The target was a type II toxin-antitoxin system PemK/MazF family toxin from Aerococcaceae.

Target sequence: MVKQFDIAVIDLDPARGHEKGKTRPVLIVNNEMMTESAGFVWAMPITERPAKYPMDLKLKTEKNAVQGIIDTVQIRCLDYDNRNGRVVDHLVEDLHQDVLDTIMAHIDPEFPQKYTTVHQIMG

Starting binder sequence: SSEEDEEDREEDRRAFRRIRRRVKRMIRREDLTPETIAEVLEEMDEAFETVLNRPNLTYDHYVEMQLAYAKLDRMLRKGVKAQRAAAAAQ

The two are predicted to dock like this:
Amino acid sequence: MVKQFDIAVIDLDPARGHEKGKTRPVLIVNNEMMTESAGFVWAMPITERPAKYPMDLKLKTEKNAVQGIIDTVQIRCLDYDNRNGRVVDHLVEDLHQDVLDTIMAHIDPEFPQKYTTVHQIMG
Amino acid sequence: SSEEDEEDREEDRRAFRRIRRRVKRMIRREDLTPETIAEVLEEMDEAFETVLNRPNLTYDHYVEMQLAYAKLDRMLRKGVKAQRAAAAAQ
């Protein structure tokens, strides 16, 4: 079963408008319990372009099998088992929180201040 | 003008870089106390409020500064944890 922060090659077609299509690498970002329960993944396409935007994450992987940047805006909900997906790499642990923070920055207008926690661990 | 807008964005980046240098010094000196953390959080909040109040705020710059703030919070939490671990080992 595909796991959070796996990098998989998957068929993204059909696509419409500015949506990325074709078979390409993606980063799996959802927790495993969602996939186990609902049968879907949330995935971000990986594209081979220079980093241009601050939310572009420079990809660093454990096997160096995939290069490029993570397109954090184009998160997709996909039926992984029916899209010819195969895991080819894993995102390095050092980038896991950066991915999660970027998702939150796109979702919650109170991020990061509502989620600042250093004061909670002060004695 | 677009040149003035970019100067504003660079000013915001410089403010956060100054705070980052302060946080690095605090961590190095093991100077993470409730008082020093409260001071740096106030500086972070003030710098972020300046970003939010810019009339020329773009989505890209907004996200950039959100991530800069979040990274400083992570540095502080990691520093506190390391400082406590060092104290407990004595």

All structures and binding effects described here came from computation rather than measurement.

## Candidate 1: T33L + L67N

With T33L + L67N, predicted binding was much weaker. In the starting binder, loop residue T33 had only grazed target M122, while L67 in helix 3 lay against target D101. The candidate could not be placed reliably on the target, so its contacts offered no explanation. The starting sequence remained the working design.

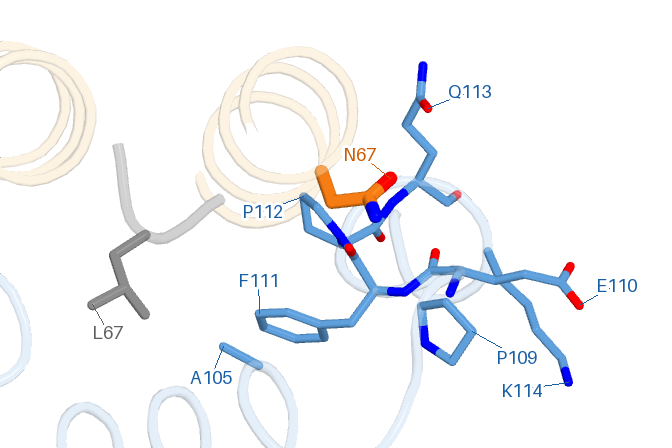
L67N, overlaid on the earlier pose near target F111 and P112, with the old side chain gray, the new one orange and target residues blue. Dashes in these pictures mark polar contacts in a single prediction; the text goes by what most predictions agree on, which may be fewer bonds.

## Candidate 2: Y59W

Y59W left predicted affinity about the same and was not retained. In helix 3, tryptophan preserved tyrosine's packing against target M55 and H106 and its hydrogen bond to H106, and also reached target V73. Either aromatic hydrogen-bonding residue apparently sufficed.

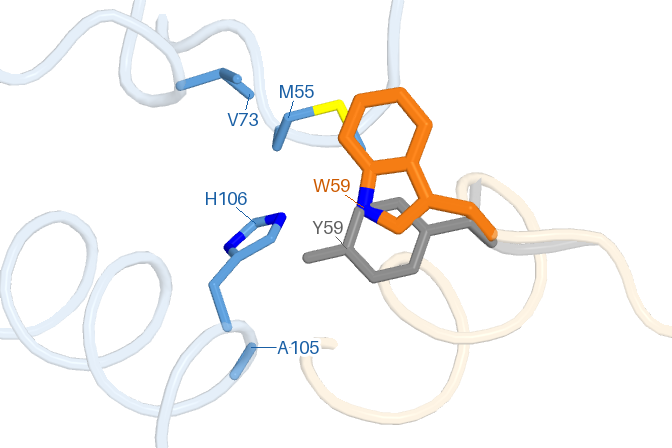
Y59W beside target M55, V73 and H106.

## Candidate 3: I37V + R77Q

The pair I37V + R77Q was computed to be roughly neutral and was set aside. The smaller valine in helix 2 kept target M122 but lost V118. In helix 3, glutamine preserved arginine's hydrogen bond to target T117 and contact with I121, suggesting that a positive charge was dispensable there.

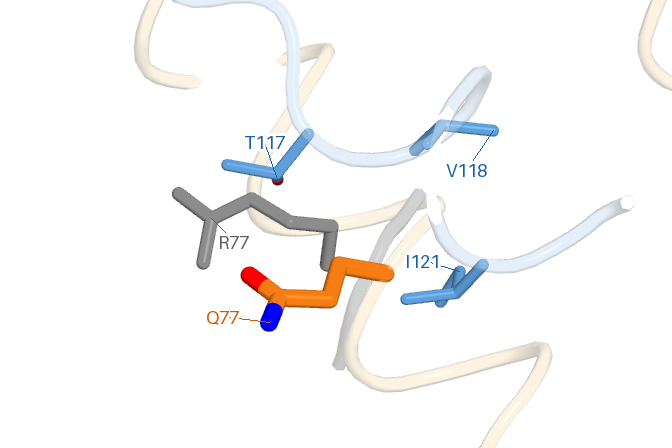
R77Q with target T117, V118 and I121.

## Candidate 4: P34A + R84N

P34A + R84N made little difference to predicted binding, and neither was kept. Alanine in helix 2 loosened proline's contact with target M122, while asparagine in helix 3 lost arginine's hydrogen bond to the target I121 backbone. New packing of binder K81 against I121 may have compensated.

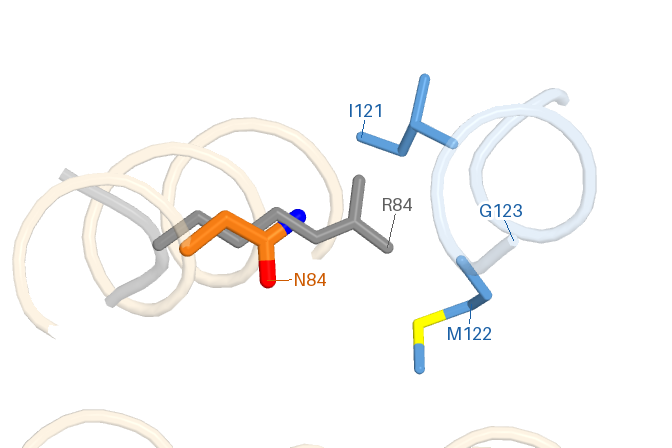
R84N near target I121, M122 and G123.

## Candidate 5: L67A + R84H

Combining L67A + R84H produced a large predicted loss, and the pair was discarded. Leucine had contacted target D101, and arginine I121 and M122, but no dependable pose emerged for their replacements. As in candidate 1, leucine had been removed from position 67, which implicated that position without isolating it.

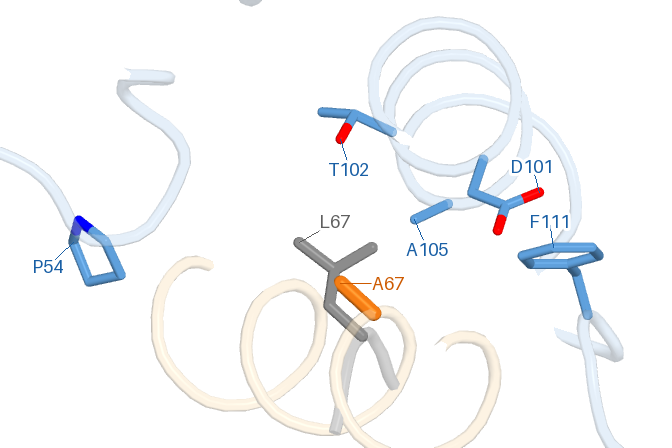
L67A with target D101, T102 and A105.

## Candidate 6: F48Y + R77H

Predicted affinity was higher with F48Y + R77H, and both entered the working design. Tyrosine in helix 2 kept an aromatic ring against target P112 and Q113 while adding a hydroxyl. Histidine gave up arginine's contact with target V118 but still hydrogen-bonded to T117 and touched I121. Binder E49 and D73 gained hydrogen bonds to target Q113 and T117, respectively. Neither substitution could be credited alone.

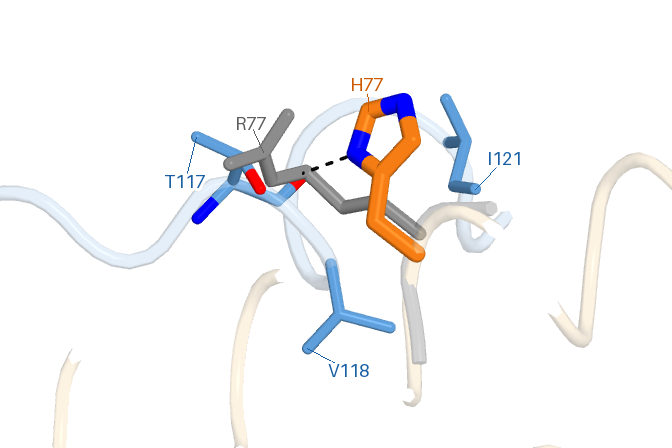
R77H beside target T117, V118 and I121.

## Candidate 7: D73L

D73L was computed to be unfavorable. The aspartate in helix 3 had hydrogen-bonded to the target T117 side chain and to the backbone of T117 and V118. Leucine rested against target P112 and T116 but could form none of these bonds. Packing seemed a poor exchange for satisfying those polar groups, and aspartate was kept.

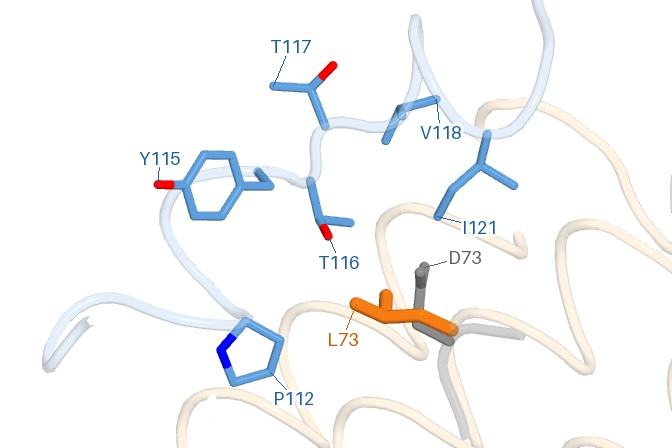
D73L among target P112, T116, T117 and V118.

## Candidate 8: D60Y + Y69M

For D60Y + Y69M, both in helix 3, predicted affinity was far lower, and the pair was dropped. Y60 added target Y53 to the existing M55 contact. Methionine retained target P112 but lost Q113 and T116, which the broader tyrosine ring had covered. Either that lost coverage or the added bulk at position 60 could have been responsible.

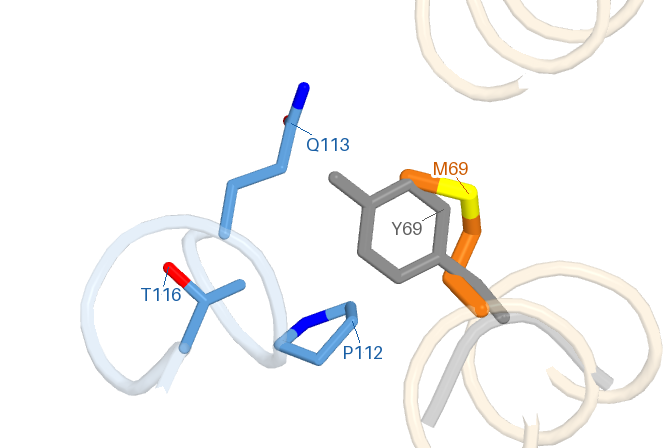
Y69M with target P112, Q113 and T116.

## Candidate 9: L76N

Predicted binding was weaker after L76N, so leucine stayed. This helix 3 residue had packed against target V118, whereas asparagine only brushed T117 and I121. The binder shifted, and its I37 and Y48 lost target M122 and P112, respectively. A polar amide probably suited this hydrophobic patch poorly.

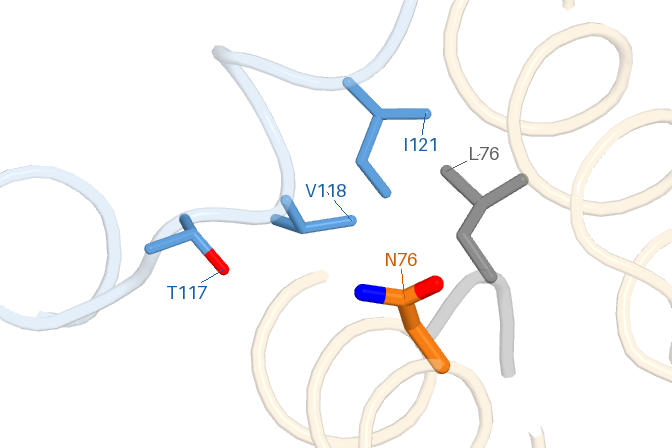
L76N near target T117, V118 and I121.

## Candidate 10: R84V

R84V brought a predicted loss and was rejected. Arginine had hydrogen-bonded to the target I121 backbone, while valine made no lasting contact. Because asparagine had lost the same bond without evident cost in candidate 4, the bond alone seemed an incomplete explanation. Valine's nonpolar, branched side chain, a modest helix former, may also have contributed.

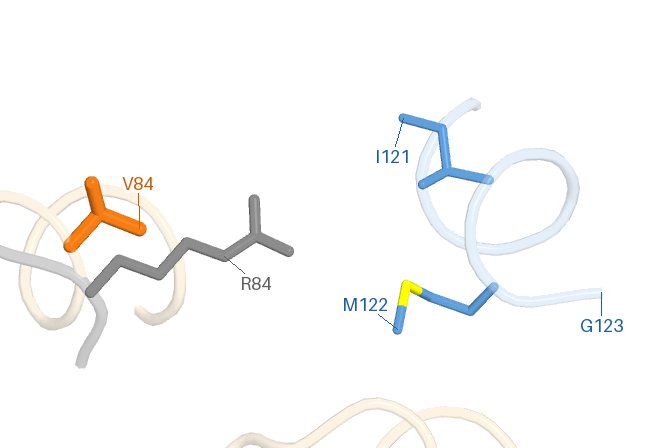
R84V with target I121, M122 and G123.

## Candidate 11: E64T

With E64T, predicted affinity was essentially unchanged, and glutamate remained. Threonine in helix 3 largely withdrew from target P54, but binder D60 picked up that contact and a hydrogen bond to the target M55 backbone. The neighboring residue thus appeared able to compensate.

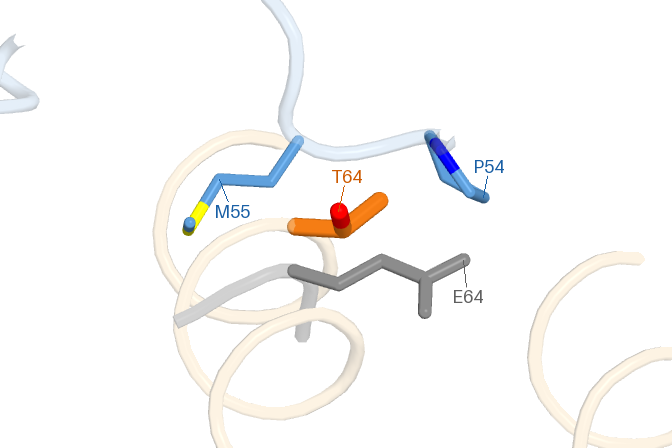
E64T beside target P54 and M55.

## Candidate 12: I37Y

I37Y was computed to be strongly unfavorable and was not adopted. Isoleucine had lain against target V118 and M122, but tyrosine found no consistent partner, and binder Y48 and Q66 lost contacts with target P112 and F111. Given the earlier tolerance of valine, the site seemed to suit a compact aliphatic group better than a large ring.

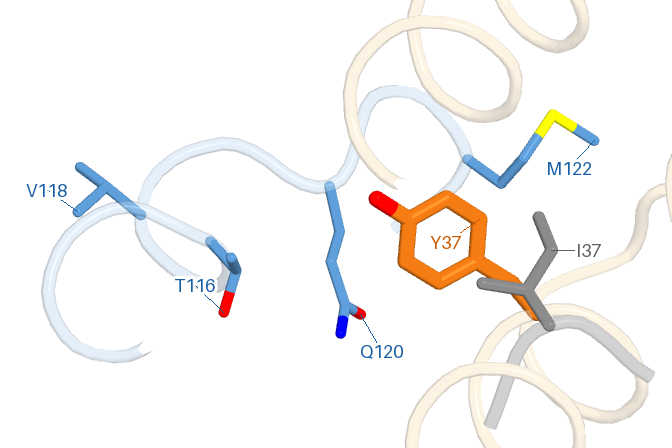
I37Y near target V118 and M122.

## Candidate 13: V63W + E64S

V63W + E64S gave much weaker predicted binding, leaving the working design unchanged. Both helix 3 positions kept their target partners, M55 and H106 for residue 63 and P54 for residue 64. However, binder Y59 lost its packing and hydrogen bond with H106. The bulky tryptophan may have displaced it, although an effect of serine could not be excluded.

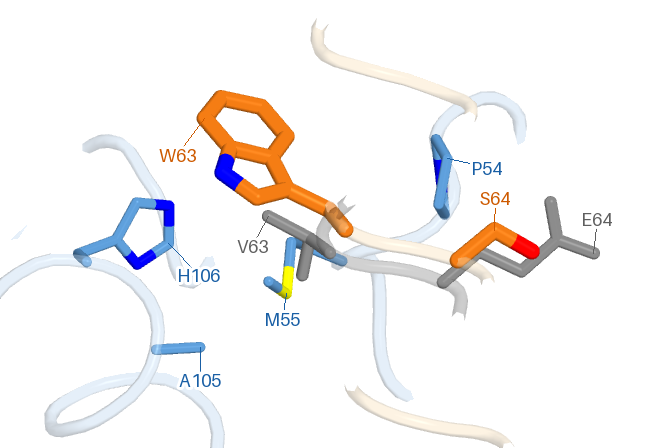
V63W + E64S with target P54, M55 and H106.

## Candidate 14: E49R + Q66F

E49R + Q66F yielded a predicted gain, and both were carried forward. In helix 3, phenylalanine surrendered glutamine's hydrogen bonds to the target A105 and F111 backbone, but kept the packing against A105, F111 and P112 and extended it to M104. In helix 2, arginine lost glutamate's hydrogen bond to target Q113 and scarcely touched it. An aromatic ring on a nonpolar surface was the likelier source of the gain, though it was not tested alone.

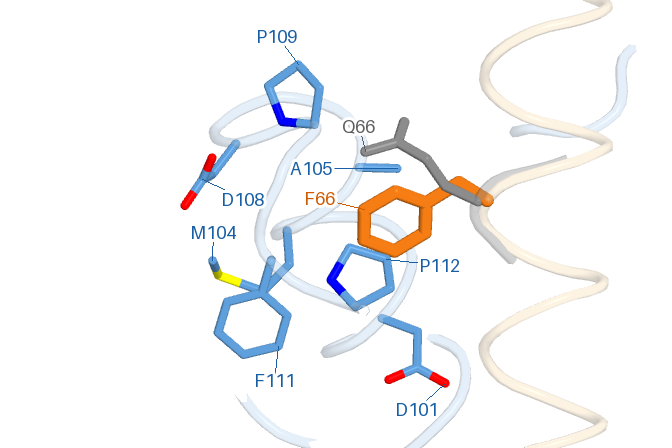
Q66F among target M104, A105, F111 and P112.

## Candidate 15: R84K

Predicted binding was stronger with R84K, which joined the working design. Arginine had by now been modelled packing against target M122 and hydrogen-bonding to its backbone. Lysine, also a long, positively charged donor, kept only the bond, while binder I37 regained target V118. These small differences did not clearly explain the gain.

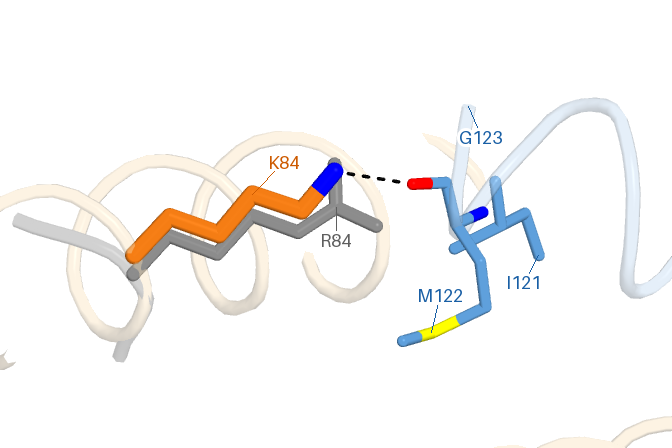
R84K beside target I121, M122 and G123.

## Candidate 16: F66N + L76V

The substitutions F66N + L76V caused a large predicted loss and were discarded. Asparagine still touched target A105, F111 and P112 but no longer reached M104, and valine contacted target V118 where leucine had contacted I121. Both changes removed hydrophobic bulk from helix 3, so either could have contributed.

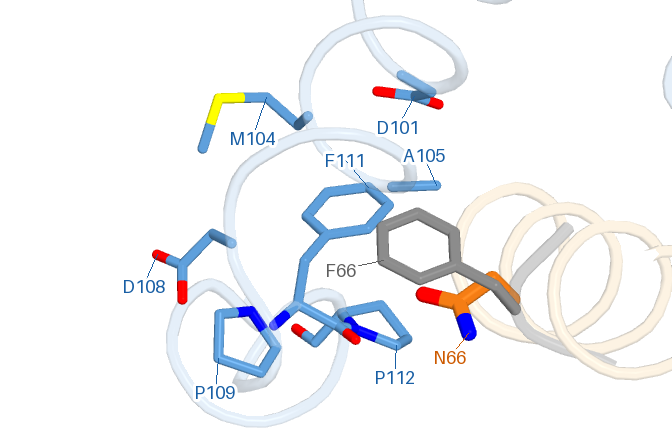
F66N with target M104, A105, F111 and P112.

## Candidate 17: L67K

L67K lowered predicted affinity, and leucine was retained. Lysine exchanged the packing against target D101 for a salt bridge to D98 and a hydrogen bond to T102. Meanwhile, binder I37 lost target I121, and binder L41 lost T116 and T117. Charge complementarity apparently did not replace leucine's contribution to seating the binder, consistent with candidates 1 and 5.

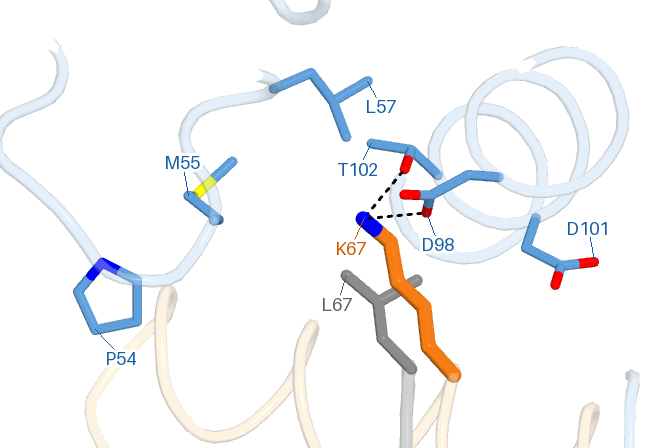
L67K near target D98, D101 and T102.

## Candidate 18: I37V + F66A

Predicted affinity was much lower for I37V + F66A, and neither was kept. Valine lost target I121, while alanine lost M104 and A105, retaining F111 and P112. Since I37V had been tolerated in candidate 3, albeit in another background, removal of the phenyl ring was the more probable cause.

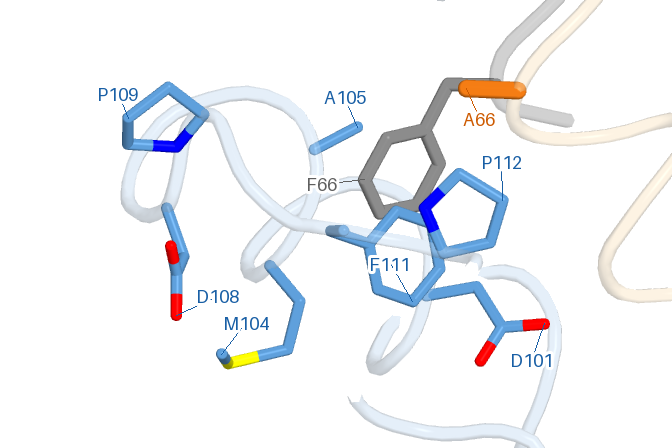
F66A among target M104, A105, F111 and P112.

## Candidate 19: P34I + Y48F

P34I + Y48F was computed to be highly unfavorable and was rejected. Isoleucine lost proline's contact with target M122, and nearby binder I37 came away from target V118, I121 and M122. Phenylalanine kept target P112 but lost Q113 and tyrosine's hydrogen bond to the P109 backbone. Both substitutions plausibly loosened helix 2, but their effects could not be separated.

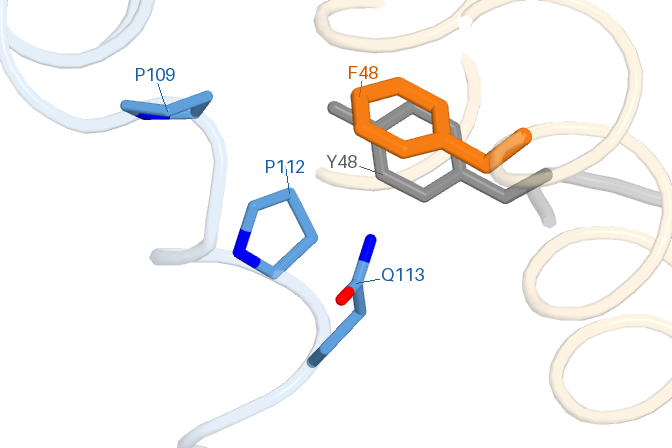
Y48F with target P109, P112 and Q113.

## The resulting design and the target's preferences

The best design was candidate 15, carrying F48Y + E49R + Q66F + R77H + R84K. Its predicted binding was far stronger than that of the starting design, and its interface was modelled with confidence.

Final binder sequence: SSEEDEEDREEDRRAFRRIRRRVKRMIRREDLTPETIAEVLEEMDEAYRTVLNRPNLTYDHYVEMFLAYAKLDRMLHKGVKAQKAAAAAQ

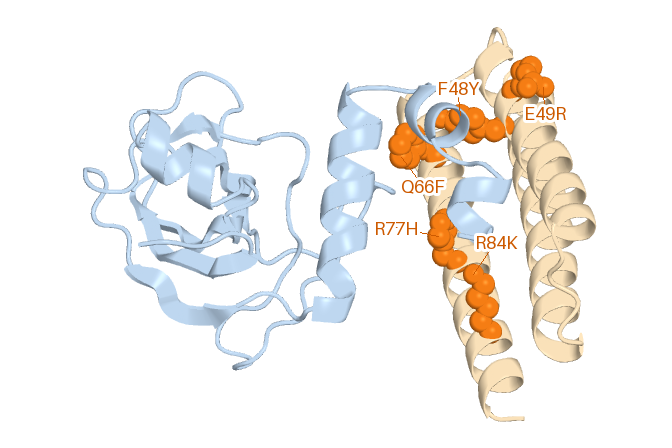
The final complex, with the target pale blue, the binder pale orange and side chains that differ from the start as orange spheres.

The predictions favored a largely hydrophobic face across binder helices 2 and 3. Binder F66 covered target M104, A105, F111 and P112, with L67 beside it and the rings of Y48 and Y69 against P112. Binder P34, I37, L41, L76 and V80 supplied aliphatic packing around target V118, I121 and M122. Near target M55 and H106, binder position 59 accepted tyrosine or tryptophan, alongside a small valine at 63.

Polar side chains complemented this face: aspartate at binder position 73 near target T116 and T117, histidine at 77 in combination with Y48, and lysine at 84 reaching the target backbone. Binder R74 paired with target D98 and D101, although it was never varied. Single substitutions argued against tyrosine at 37, lysine at 67, leucine at 73, asparagine at 76 and valine at 84. With less certainty, since the changes came in pairs, the predictions also disfavored shrinking residue 66 or 67, enlarging 60 or 63, and replacing P34, Y48 or Y69.